# Nanobody mutations against translation initiation factor IF-1

The site posed a problem of mixed chemistry: aliphatic side chains on strands lay beside a lysine and loops bearing prolines and polar groups. A binder had to cover nonpolar surface while making up for any water it stripped from the polar neighbors. The target was translation initiation factor IF-1 from Aster yellows witches'-broom phytoplasma. All structures and binding effects were computed, not measured.

Target sequence: MSKNNLNETESKIEIEAKVVELLSNDKFKVELPNKKTIIAYVSGKIRINNIRILPGDKVRIELSPYYPTQARITYRFK

Starting nanobody: EVQLVESGGGLVQAGGSLRLSCVASGIGADLDMMAWYRQPPGNERDWVATIIFDKTAYADSVKGRFTVSRDNAKNTLYLQMNSLEPEDTATYYCWDIDERIWGQGTLVTVSS

Predicted structure:
């Protein structure tokens, strides 16, 4: 998200989800509380801290209410 | 397939209120992840509000004046709009985030 759209992303929505599948190094399929799946990307903090994300892990994701199909993993609970 | 039909738009004086409805129908229709957008005349479609499960978020321009809600028994999403201003004039659309489907829109005109 560029700086030009900061107002559209200020009200972030955070949801707990379960990792279902690793799609690539930074990209995961996660299951939402309603059992539907979406694609989520690891945040810079996850990458910088070398936190490994595996199928079955419970994670917190951030969704932009403006672009809610672009979810970001910000925390691993296990 | 999922279909969305908005209603409740009309002409209202500044300071007034309207409640918009968005009825979802079709196989797989649910209201778990929904949003409202609006398109002012001659402008691009702007985000208004989002409701995902029990979480809501609002654009700064409508915060405190608009409330999104749902009634799952009626399969209906609502947008309660209070303290309307002329800049709220737009065609309002509901959007199903999961299905990536727009409704046809309902026109709201706010006169001063």
């Amino acid at each position: 998200m560029s700086k030009n759209n900061l107002n559209e992303t200020e009200s972030k929505i955070e949801i707990e989800a379960k990792v279902v599948e690793l799609l690539s190094n930074d990209k995961f399929k996660v299951e939402l509380p309603n059992k539907k799946t979406i694609i989520a990307y690891v945040s810079g903090k996850i990458r910088i801290n070398n936190i490994r994300i595996l199928p079955g892990d419970k994670v917190r994701i951030e969704l932009s209410p403006y672009y809610p199909t672009q979810a970001r993993i910000t925390y691993r609970f296990k | 397939e999922v279909q969305l039909v908005e209603s409740g738009g009309g002409l209202v004086q500044a300071g007034g209120s309207l409640r918009l409805s968005c009825v979802a129908s079709g196989i797989g229709a649910d209201l778990d992840m929904m949003a409202w957008y609006r398109q002012p005349p001659g402008n691009e479609r702007d985000w208004v509000a989002t409701i995902i499960f029990d979480k809501t978020a609002y654009a700064d321009s409508v915060k405190g004046r608009f409330t999104v809600s749902r009634d799952n028994a009626k399969n209906t999403l609502y947008l309660q709009m209070n303290s309307l201003e002329p800049e709220d004039t737009a065609t309002y659309y509901c959007w199903d985030i999961d299905e990536r489907i727009w409704g046809q829109g309902t026109l709201v005109t706010v006169s001063s």

Residues were numbered sequentially along each chain, not by an antibody scheme. In the starting model, the binder's CDR1 met target Leu32, Asn34 and Lys36, while CDR2 covered a patch around target Ile13 and Ile15. Framework residues held target Pro65 and Tyr66, and CDR3 reached target Lys36 and Pro68.

## p.Gly28Asp + p.Ala57Leu + p.Ile97Tyr + p.Asp98Ile

In the binder, Gly28 had no steady partner, Ala57 touched target Ile13 and Pro65, Ile97 lay on target Pro68, and Asp98 formed a salt bridge with target Lys36. The mutant scored far above the start and became the working design.

The pose shifted. Ile98 nestled against target Leu32, Lys36 and Ile38, Tyr97 reached target Leu63, Leu57 kept target Ile13, and the Asp28 backbone hydrogen-bonded to target Lys36. Greater nonpolar burial probably helped, though no single mutation could be credited.

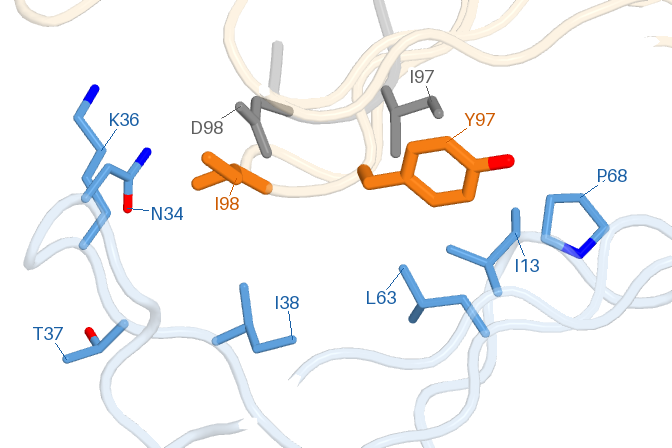
Mutations p.Asp98Ile and p.Ile97Tyr, with old side chains gray, new ones orange, and target residues including Lys36, Ile38 and Leu63 blue. These views use one predicted model apiece and draw its polar contacts as dashes; the discussion ignores those that don't recur across predictions.

## p.Leu57Gly + p.Tyr97Ile + p.Ile98Leu + p.Arg100Gln

Three of the newly installed residues were replaced, along with Arg100, which touched target Thr69 and hydrogen-bonded to its backbone. This combination scored below the working design.

In a shifted pose, Gly57 lost target Ile13, Ile97 traded target Leu63 for Pro68, Leu98 missed target Ile38, and Gln100 lacked the hydrogen bond. Several small losses may have added up.

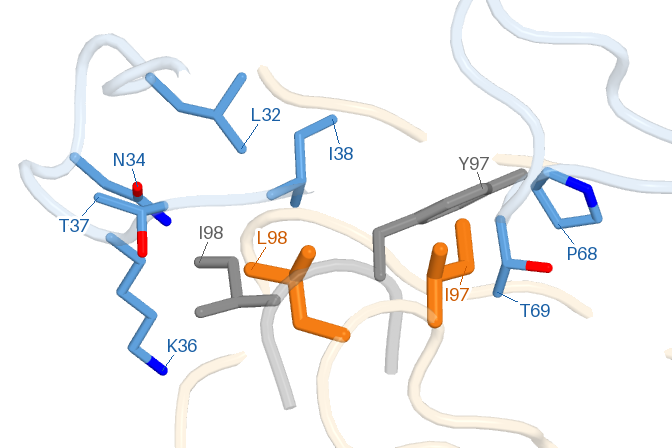
Mutations p.Ile98Leu and p.Tyr97Ile near target Leu32, Lys36, Ile38 and Pro68.

## p.Arg100Lys

Arg100, the partner of target Thr69, was changed to lysine. The mutant scored level with the working design and was not kept. Lysine lay less closely against the threonine but preserved the backbone hydrogen bond, suggesting that either long, positive donor could serve.

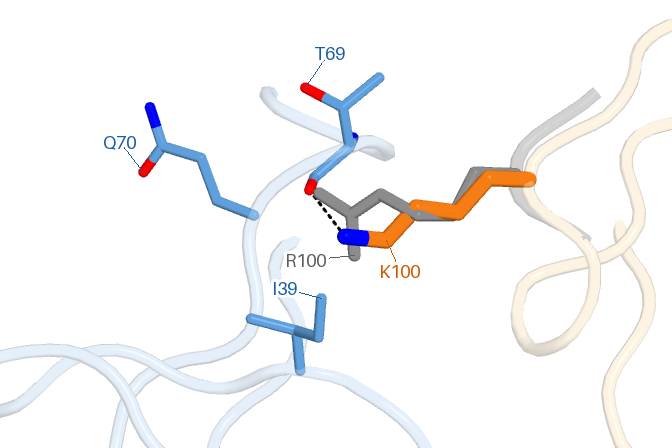
Mutation p.Arg100Lys beside target Ile39, Thr69 and Gln70.

## p.Leu31Val

Leu31 in CDR1 had no lasting contact with the target. With valine there, the mutant scored above the working design and replaced it.

Val31 made no steady contact either, although binder Arg100 gained a hydrogen bond to the backbone of target Ile39. Local contacts did not explain the gain, which may have reflected how the loop settled.

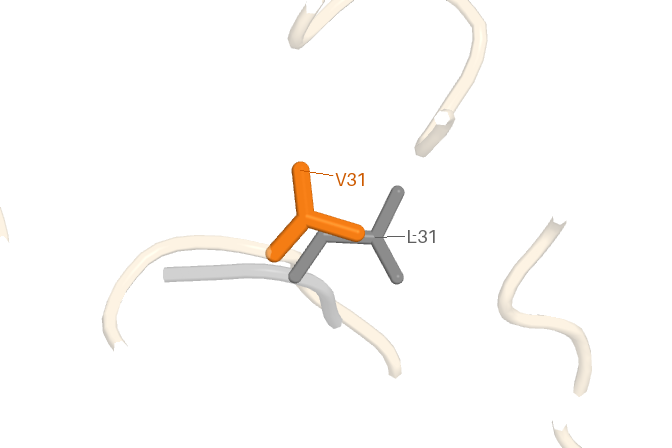
Mutation p.Leu31Val, with no target residue near enough to draw.

## p.Asp30Gln + p.Met33Phe

Binder Asp30 formed a salt bridge with target Lys36, and Met33 rested on target Ile15 and Leu32. The double mutant scored far below the working design.

Gln30 still touched the lysine but could not pair with its charge. Phe33 added target Leu63, while binder Asp32 lost its hydrogen bond to target Asn34. The missing charge, the rigid ring or both could have been responsible.

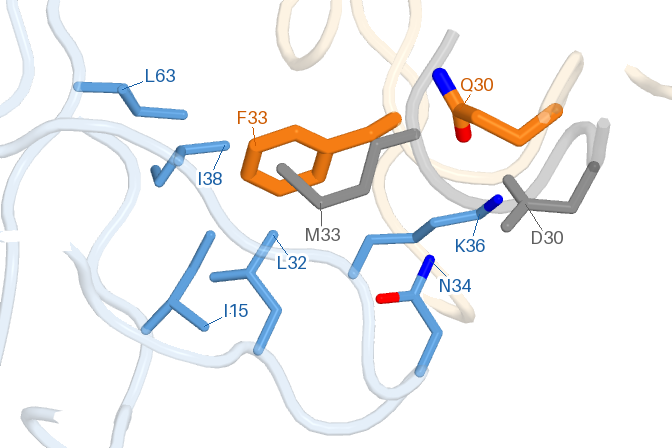
Mutations p.Met33Phe and p.Asp30Gln with target Ile15, Leu32, Lys36 and Leu63.

## p.Ile98Leu

Ile98, seated against target Leu32, Lys36 and Ile38, was exchanged for its isomer. Leucine scored below isoleucine.

Of those partners it kept only Lys36, and binder Met33 and Ile52 both lost target Ile15. Since the isomers share size and nonpolar character, the position of the branch probably determined the fit.

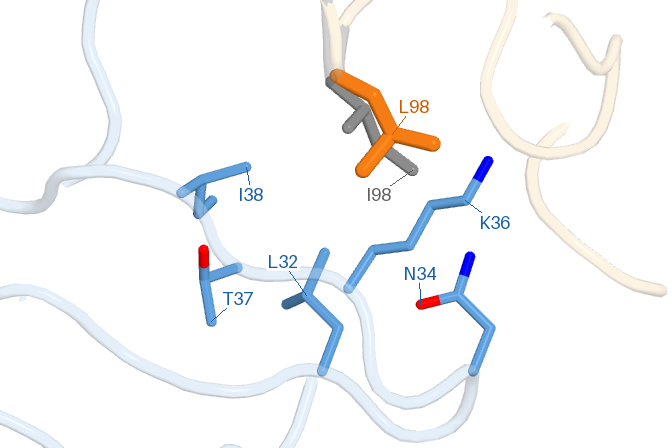
Mutation p.Ile98Leu facing target Leu32, Lys36 and Ile38.

## p.Ile98Tyr

The same isoleucine, spanning target Leu32, Lys36 and Ile38, became tyrosine. The result scored far below the working design.

Tyr98 lay against target Lys36 and Thr37, having left both aliphatic partners, and binder Met33 lost target Ile15. A flat ring with a polar tip apparently fitted this spot poorly.

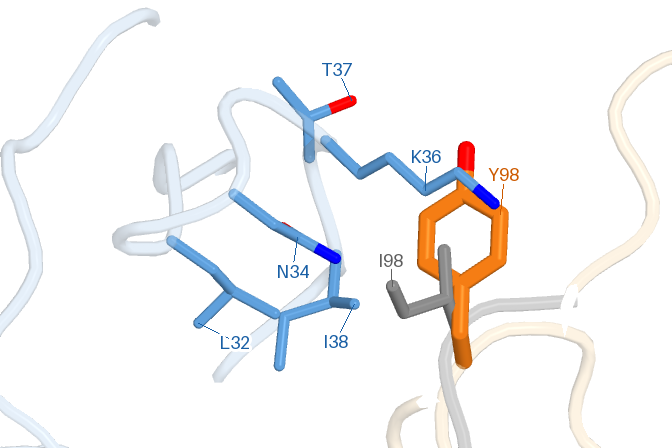
Mutation p.Ile98Tyr among target Leu32, Lys36, Thr37 and Ile38.

## p.Phe53Leu

Phe53 in CDR2 covered target Pro33 and Asn34. The leucine mutant scored far below the working design.

Leu53 retained only the proline, and contacts loosened elsewhere, including that of binder Ile98 with target Leu32. Aromatic faces stack well on proline, and a smaller aliphatic group seemed unable to brace this loop in the same way.

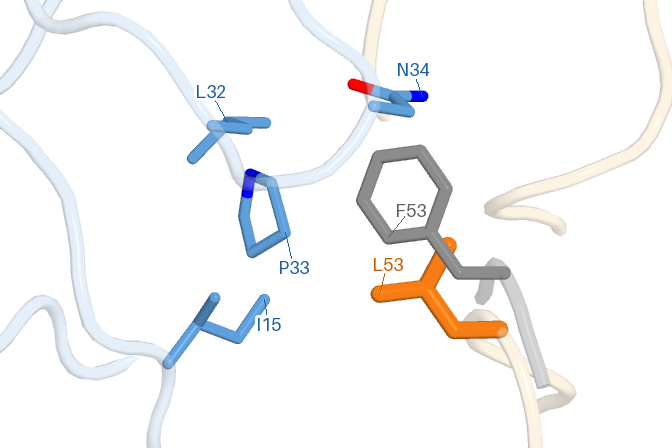
Mutation p.Phe53Leu next to target Pro33 and Asn34.

## p.Met33Phe + p.Leu57Lys + p.Tyr97Met + p.Arg100Lys

Beforehand, Met33 touched target Ile15 and Leu32, Leu57 target Ile13, and Tyr97 target Leu63, while Arg100 bonded to the target backbone at Ile39 and Thr69. Together the mutations scored far below the working design.

Phe33 added target Leu63, Lys57 added target Pro65, and Met97 moved to target Pro68. Lys100 made neither hydrogen bond, and binder Tyr37 switched from target Pro65 to Tyr66. The new contacts apparently did not repay the disruption, but the causes could not be separated.

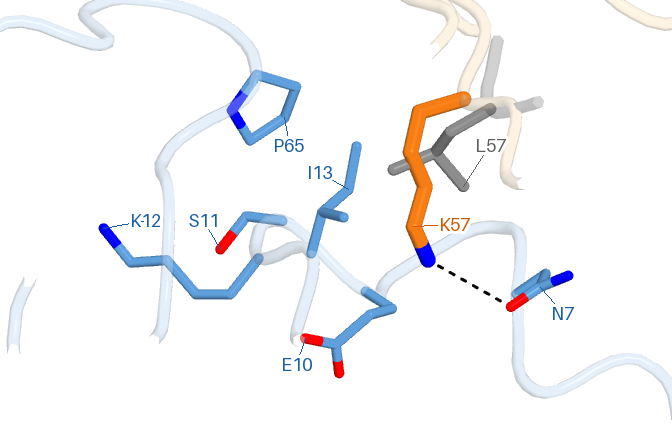
Mutation p.Leu57Lys near target Lys12, Ile13 and Pro65.

## p.Phe53Asn

The ring over target Pro33 and Asn34 gave way to a small amide. This mutant scored far below the working design.

Asn53 found no stable partner, and binder Ile52 lost target Ile15. Taken with the leucine result, this suggested a need for a broad aromatic surface.

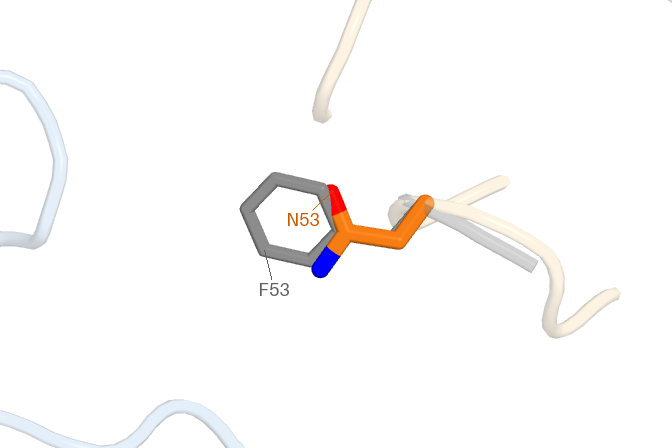
Mutation p.Phe53Asn, with the old binder overlaid on the new pose and no target residue near enough to draw.

## p.Met33Phe

Met33, lying on target Ile15 and Leu32, was now mutated alone. Phenylalanine scored far below methionine.

The ring kept both partners and reached target Asn34, but binder Asp32 lost its hydrogen bond to that residue. Rigid bulk probably crowded the neighboring polar contact. This mutation could have accounted for much of the loss in both earlier combinations containing it.

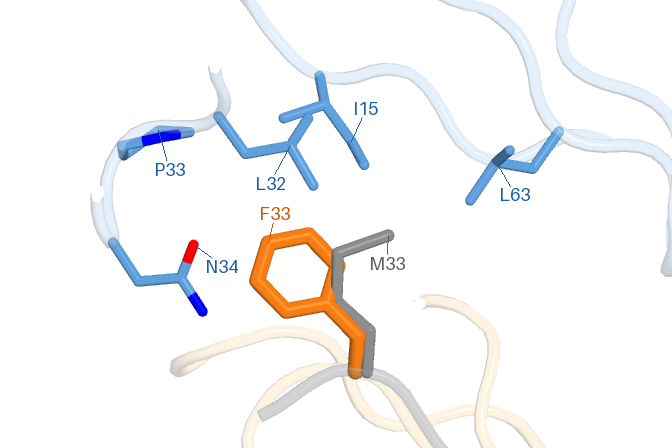
Mutation p.Met33Phe against target Ile15, Leu32 and Asn34.

## p.Ile52Val + p.Tyr97Ile + p.Ile98Asp + p.Arg100Asp

Ile52 touched target Ile13 and Ile15. In CDR3, Tyr97 met target Leu63, Ile98 the patch around target Ile38, and Arg100 the target backbone. The mutant scored far below the working design.

Val52 kept its partners, but Ile97 only grazed target Pro68 and Asp100 disengaged. Asp98 gained a salt bridge to target Lys36 and a hydrogen bond to target Asn34, which seemingly could not offset CDR3's lost packing and backbone bonds.

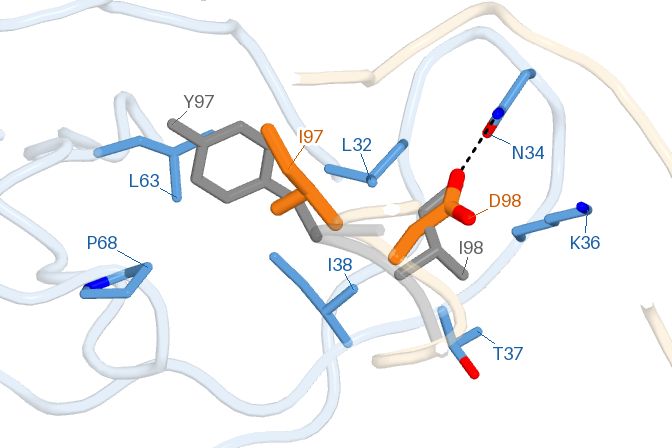
Mutations p.Ile98Asp and p.Tyr97Ile with target Asn34, Lys36, Leu63 and Pro68.

## p.Asp28Gly + p.Met33Ala

Asp28 bonded through its backbone to target Lys36, and Met33 contacted target Ile15 and Leu32. Trimming both gave a mutant that scored about even with the working design, which stayed in place.

Gly28 preserved the bond, which needed no side chain. Ala33 lost its contacts, but binder Phe53 picked up those same target residues. That compensation may explain why a small residue was tolerated at position 33 when a ring was not.

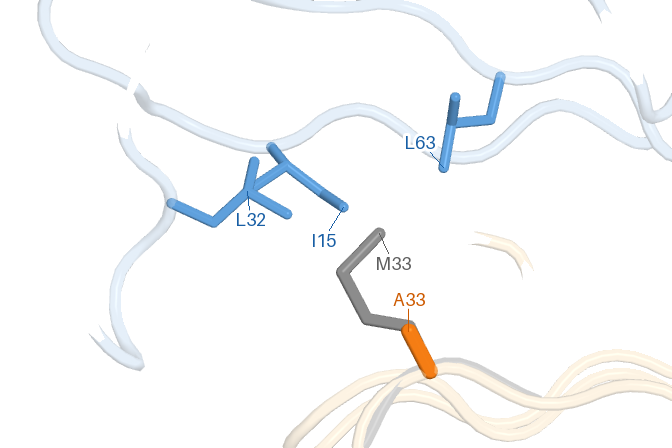
Mutation p.Met33Ala opposite target Ile15, Leu32 and Leu63.

## p.Asp30Phe + p.Ile98Tyr

Aromatics replaced two neighbors of target Lys36, the salt-bridging Asp30 and the nonpolar Ile98. The pair scored far below the working design.

Both rings touched the lysine, but its salt bridge was gone. Tyr98 kept target Ile38 and bonded to target Asn34, yet lost target Leu32. Tyrosine had already been costly alone, so the share due to Phe30 remained unclear.

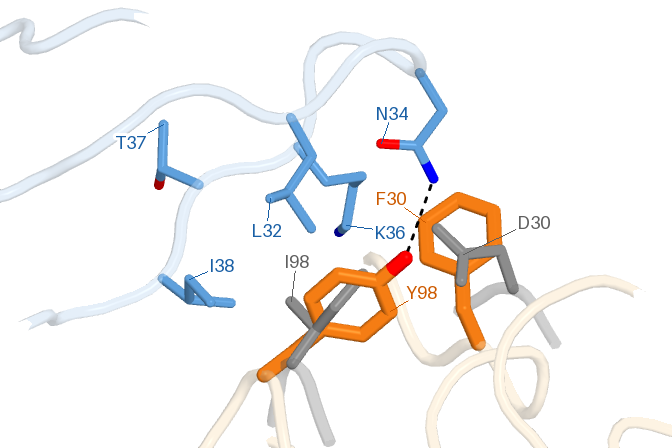
Mutations p.Ile98Tyr and p.Asp30Phe around target Asn34, Lys36 and Ile38.

## p.Thr50Tyr + p.Phe53Ser + p.Lys55Ala + p.Tyr97Val

Thr50 touched target Ile13, Phe53 target Pro33 and Asn34, and Tyr97 target Leu63, while Lys55 had no regular partner. This set scored far below the working design.

The pose moved, and Tyr50 spanned target Ile13 and Pro65. Ser53 and Ala55 made no steady contact, and Val97 merely brushed target Leu63. Losing the Phe53 ring was a likely contributor, given the single mutants there.

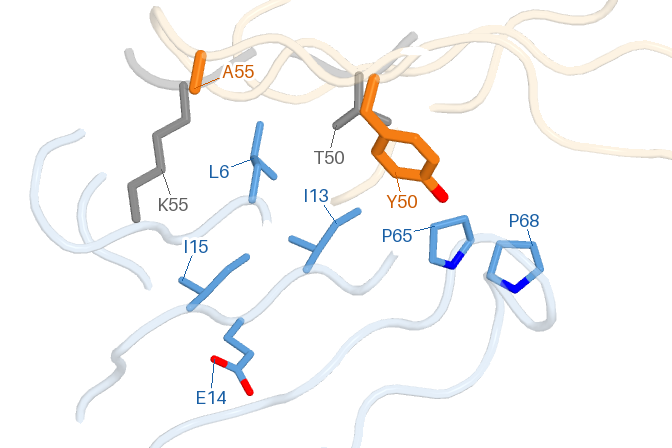
Mutations p.Thr50Tyr and p.Lys55Ala near target Ile13, Glu14 and Pro65.

## p.Asp32Gln + p.Tyr97Phe

Binder Asp32 hydrogen-bonded to target Asn34, and Tyr97 leaned on target Leu63. With both changed, the design scored far below the working one.

Gln32 scarcely reached the asparagine, Phe97 only skimmed target Ser64, and binder Tyr37 stopped packing against target Pro65 and Pro68. Either the short carboxylate or the tyrosine hydroxyl may have helped align the interface.

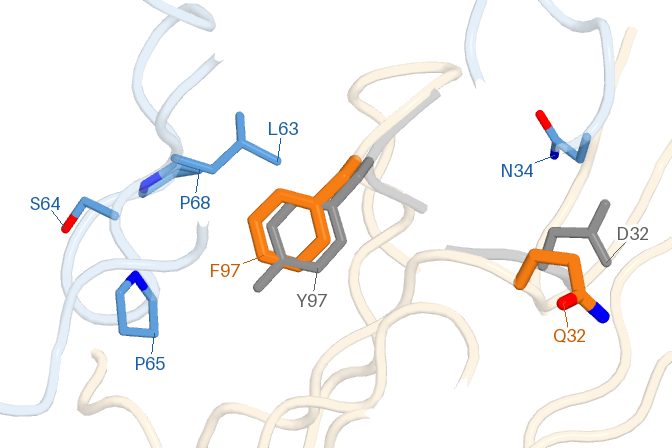
Mutations p.Tyr97Phe and p.Asp32Gln with target Asn34, Leu63 and Ser64.

## p.Thr50Ile + p.Arg100Lys

Thr50 sat against target Ile13, and Arg100 bonded to the backbone of target Ile39 and Thr69. The mutant scored above the working design, and both mutations were carried forward.

Ile50 bridged target Ile13 and Pro65, while Lys100 kept the bond to target Thr69. Binder Trp47 gained packing and a hydrogen bond with target Tyr66, although Ile52 lost target Ile15 and Tyr97 lost target Leu63. Since p.Arg100Lys had been neutral in an earlier background, the likelier cause was Ile50, which kept threonine's branching but offered a wholly nonpolar surface.

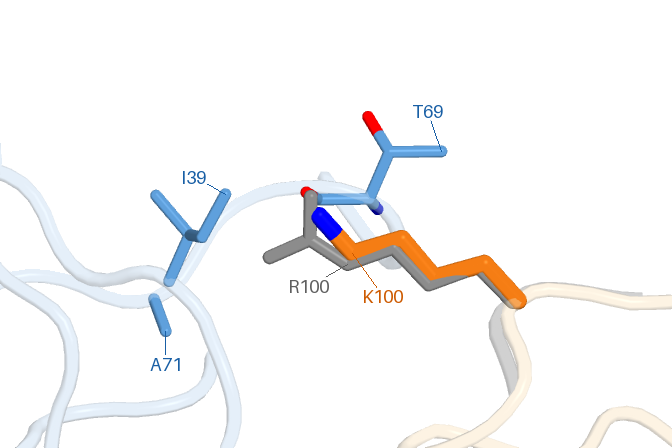
Mutation p.Arg100Lys beside target Ile39, Thr69 and Ala71.

## p.Ala29Tyr + p.Asp30Gly + p.Asp32Ile + p.Lys55Arg

Ala29 grazed target Lys36, Asp30 paired with its charge, and Asp32 bonded to target Asn34. Lys55 lay along target Ile13 and bonded to the backbone of target Glu14. The mutant scored far below the working design.

Tyr29 settled against target Lys36, but Gly30 and Ile32 lost contact and Arg55 made only glancing ones. Binder Asp28 also lost its backbone bond. Stripping CDR1 of its polar anchors plausibly drove the decline.

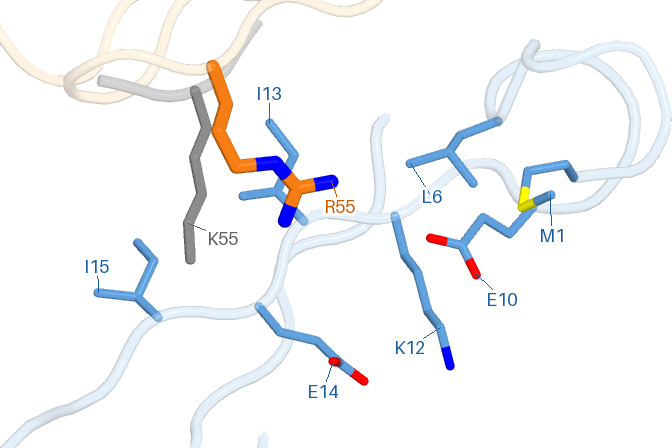
Mutation p.Lys55Arg alongside target Lys12, Ile13 and Glu14.

## The final design

The best design carried p.Gly28Asp + p.Leu31Val + p.Thr50Ile + p.Ala57Leu + p.Ile97Tyr + p.Asp98Ile + p.Arg100Lys. It scored far above the start, and its interface was predicted with confidence.

Final sequence: EVQLVESGGGLVQAGGSLRLSCVASGIDADVDMMAWYRQPPGNERDWVAIIIFDKTLYADSVKGRFTVSRDNAKNTLYLQMNSLEPEDTATYYCWDYIEKIWGQGTLVTVSS

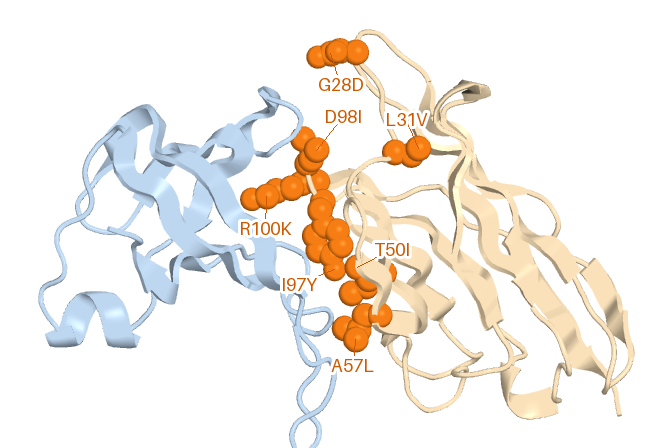
The final complex, with the target pale blue, the binder pale orange, and side chains that differ from the start as orange spheres.

## What the predictions favored

The predictions favored closely fitted nonpolar side chains bordered by polar anchors. The clearest preferences in the binder were isoleucine at 98, against target Leu32, Lys36 and Ile38, and an aromatic ring at 53, over target Pro33 and Asn34. Aliphatic residues at 50, 52 and 57 surrounded target Ile13, while binder Tyr37, Trp47, Trp95, Tyr97 and Trp102 lined the target loop from Pro65 to Thr69. Valine at 31 helped without a steady target contact.

Among polar groups, the best models kept aspartates at 30 and 32 for target Lys36 and Asn34, although these were only mutated in combinations. Either lysine or arginine at 100 supplied a donor for the target backbone.

The changes to avoid for predicted binding were phenylalanine at 33, smaller residues at 53, and leucine or tyrosine at 98. Combinations that removed the aspartates at 30 or 32, or added acids at 98 and 100, also fared poorly. Added contacts often failed to help when established ones nearby were lost.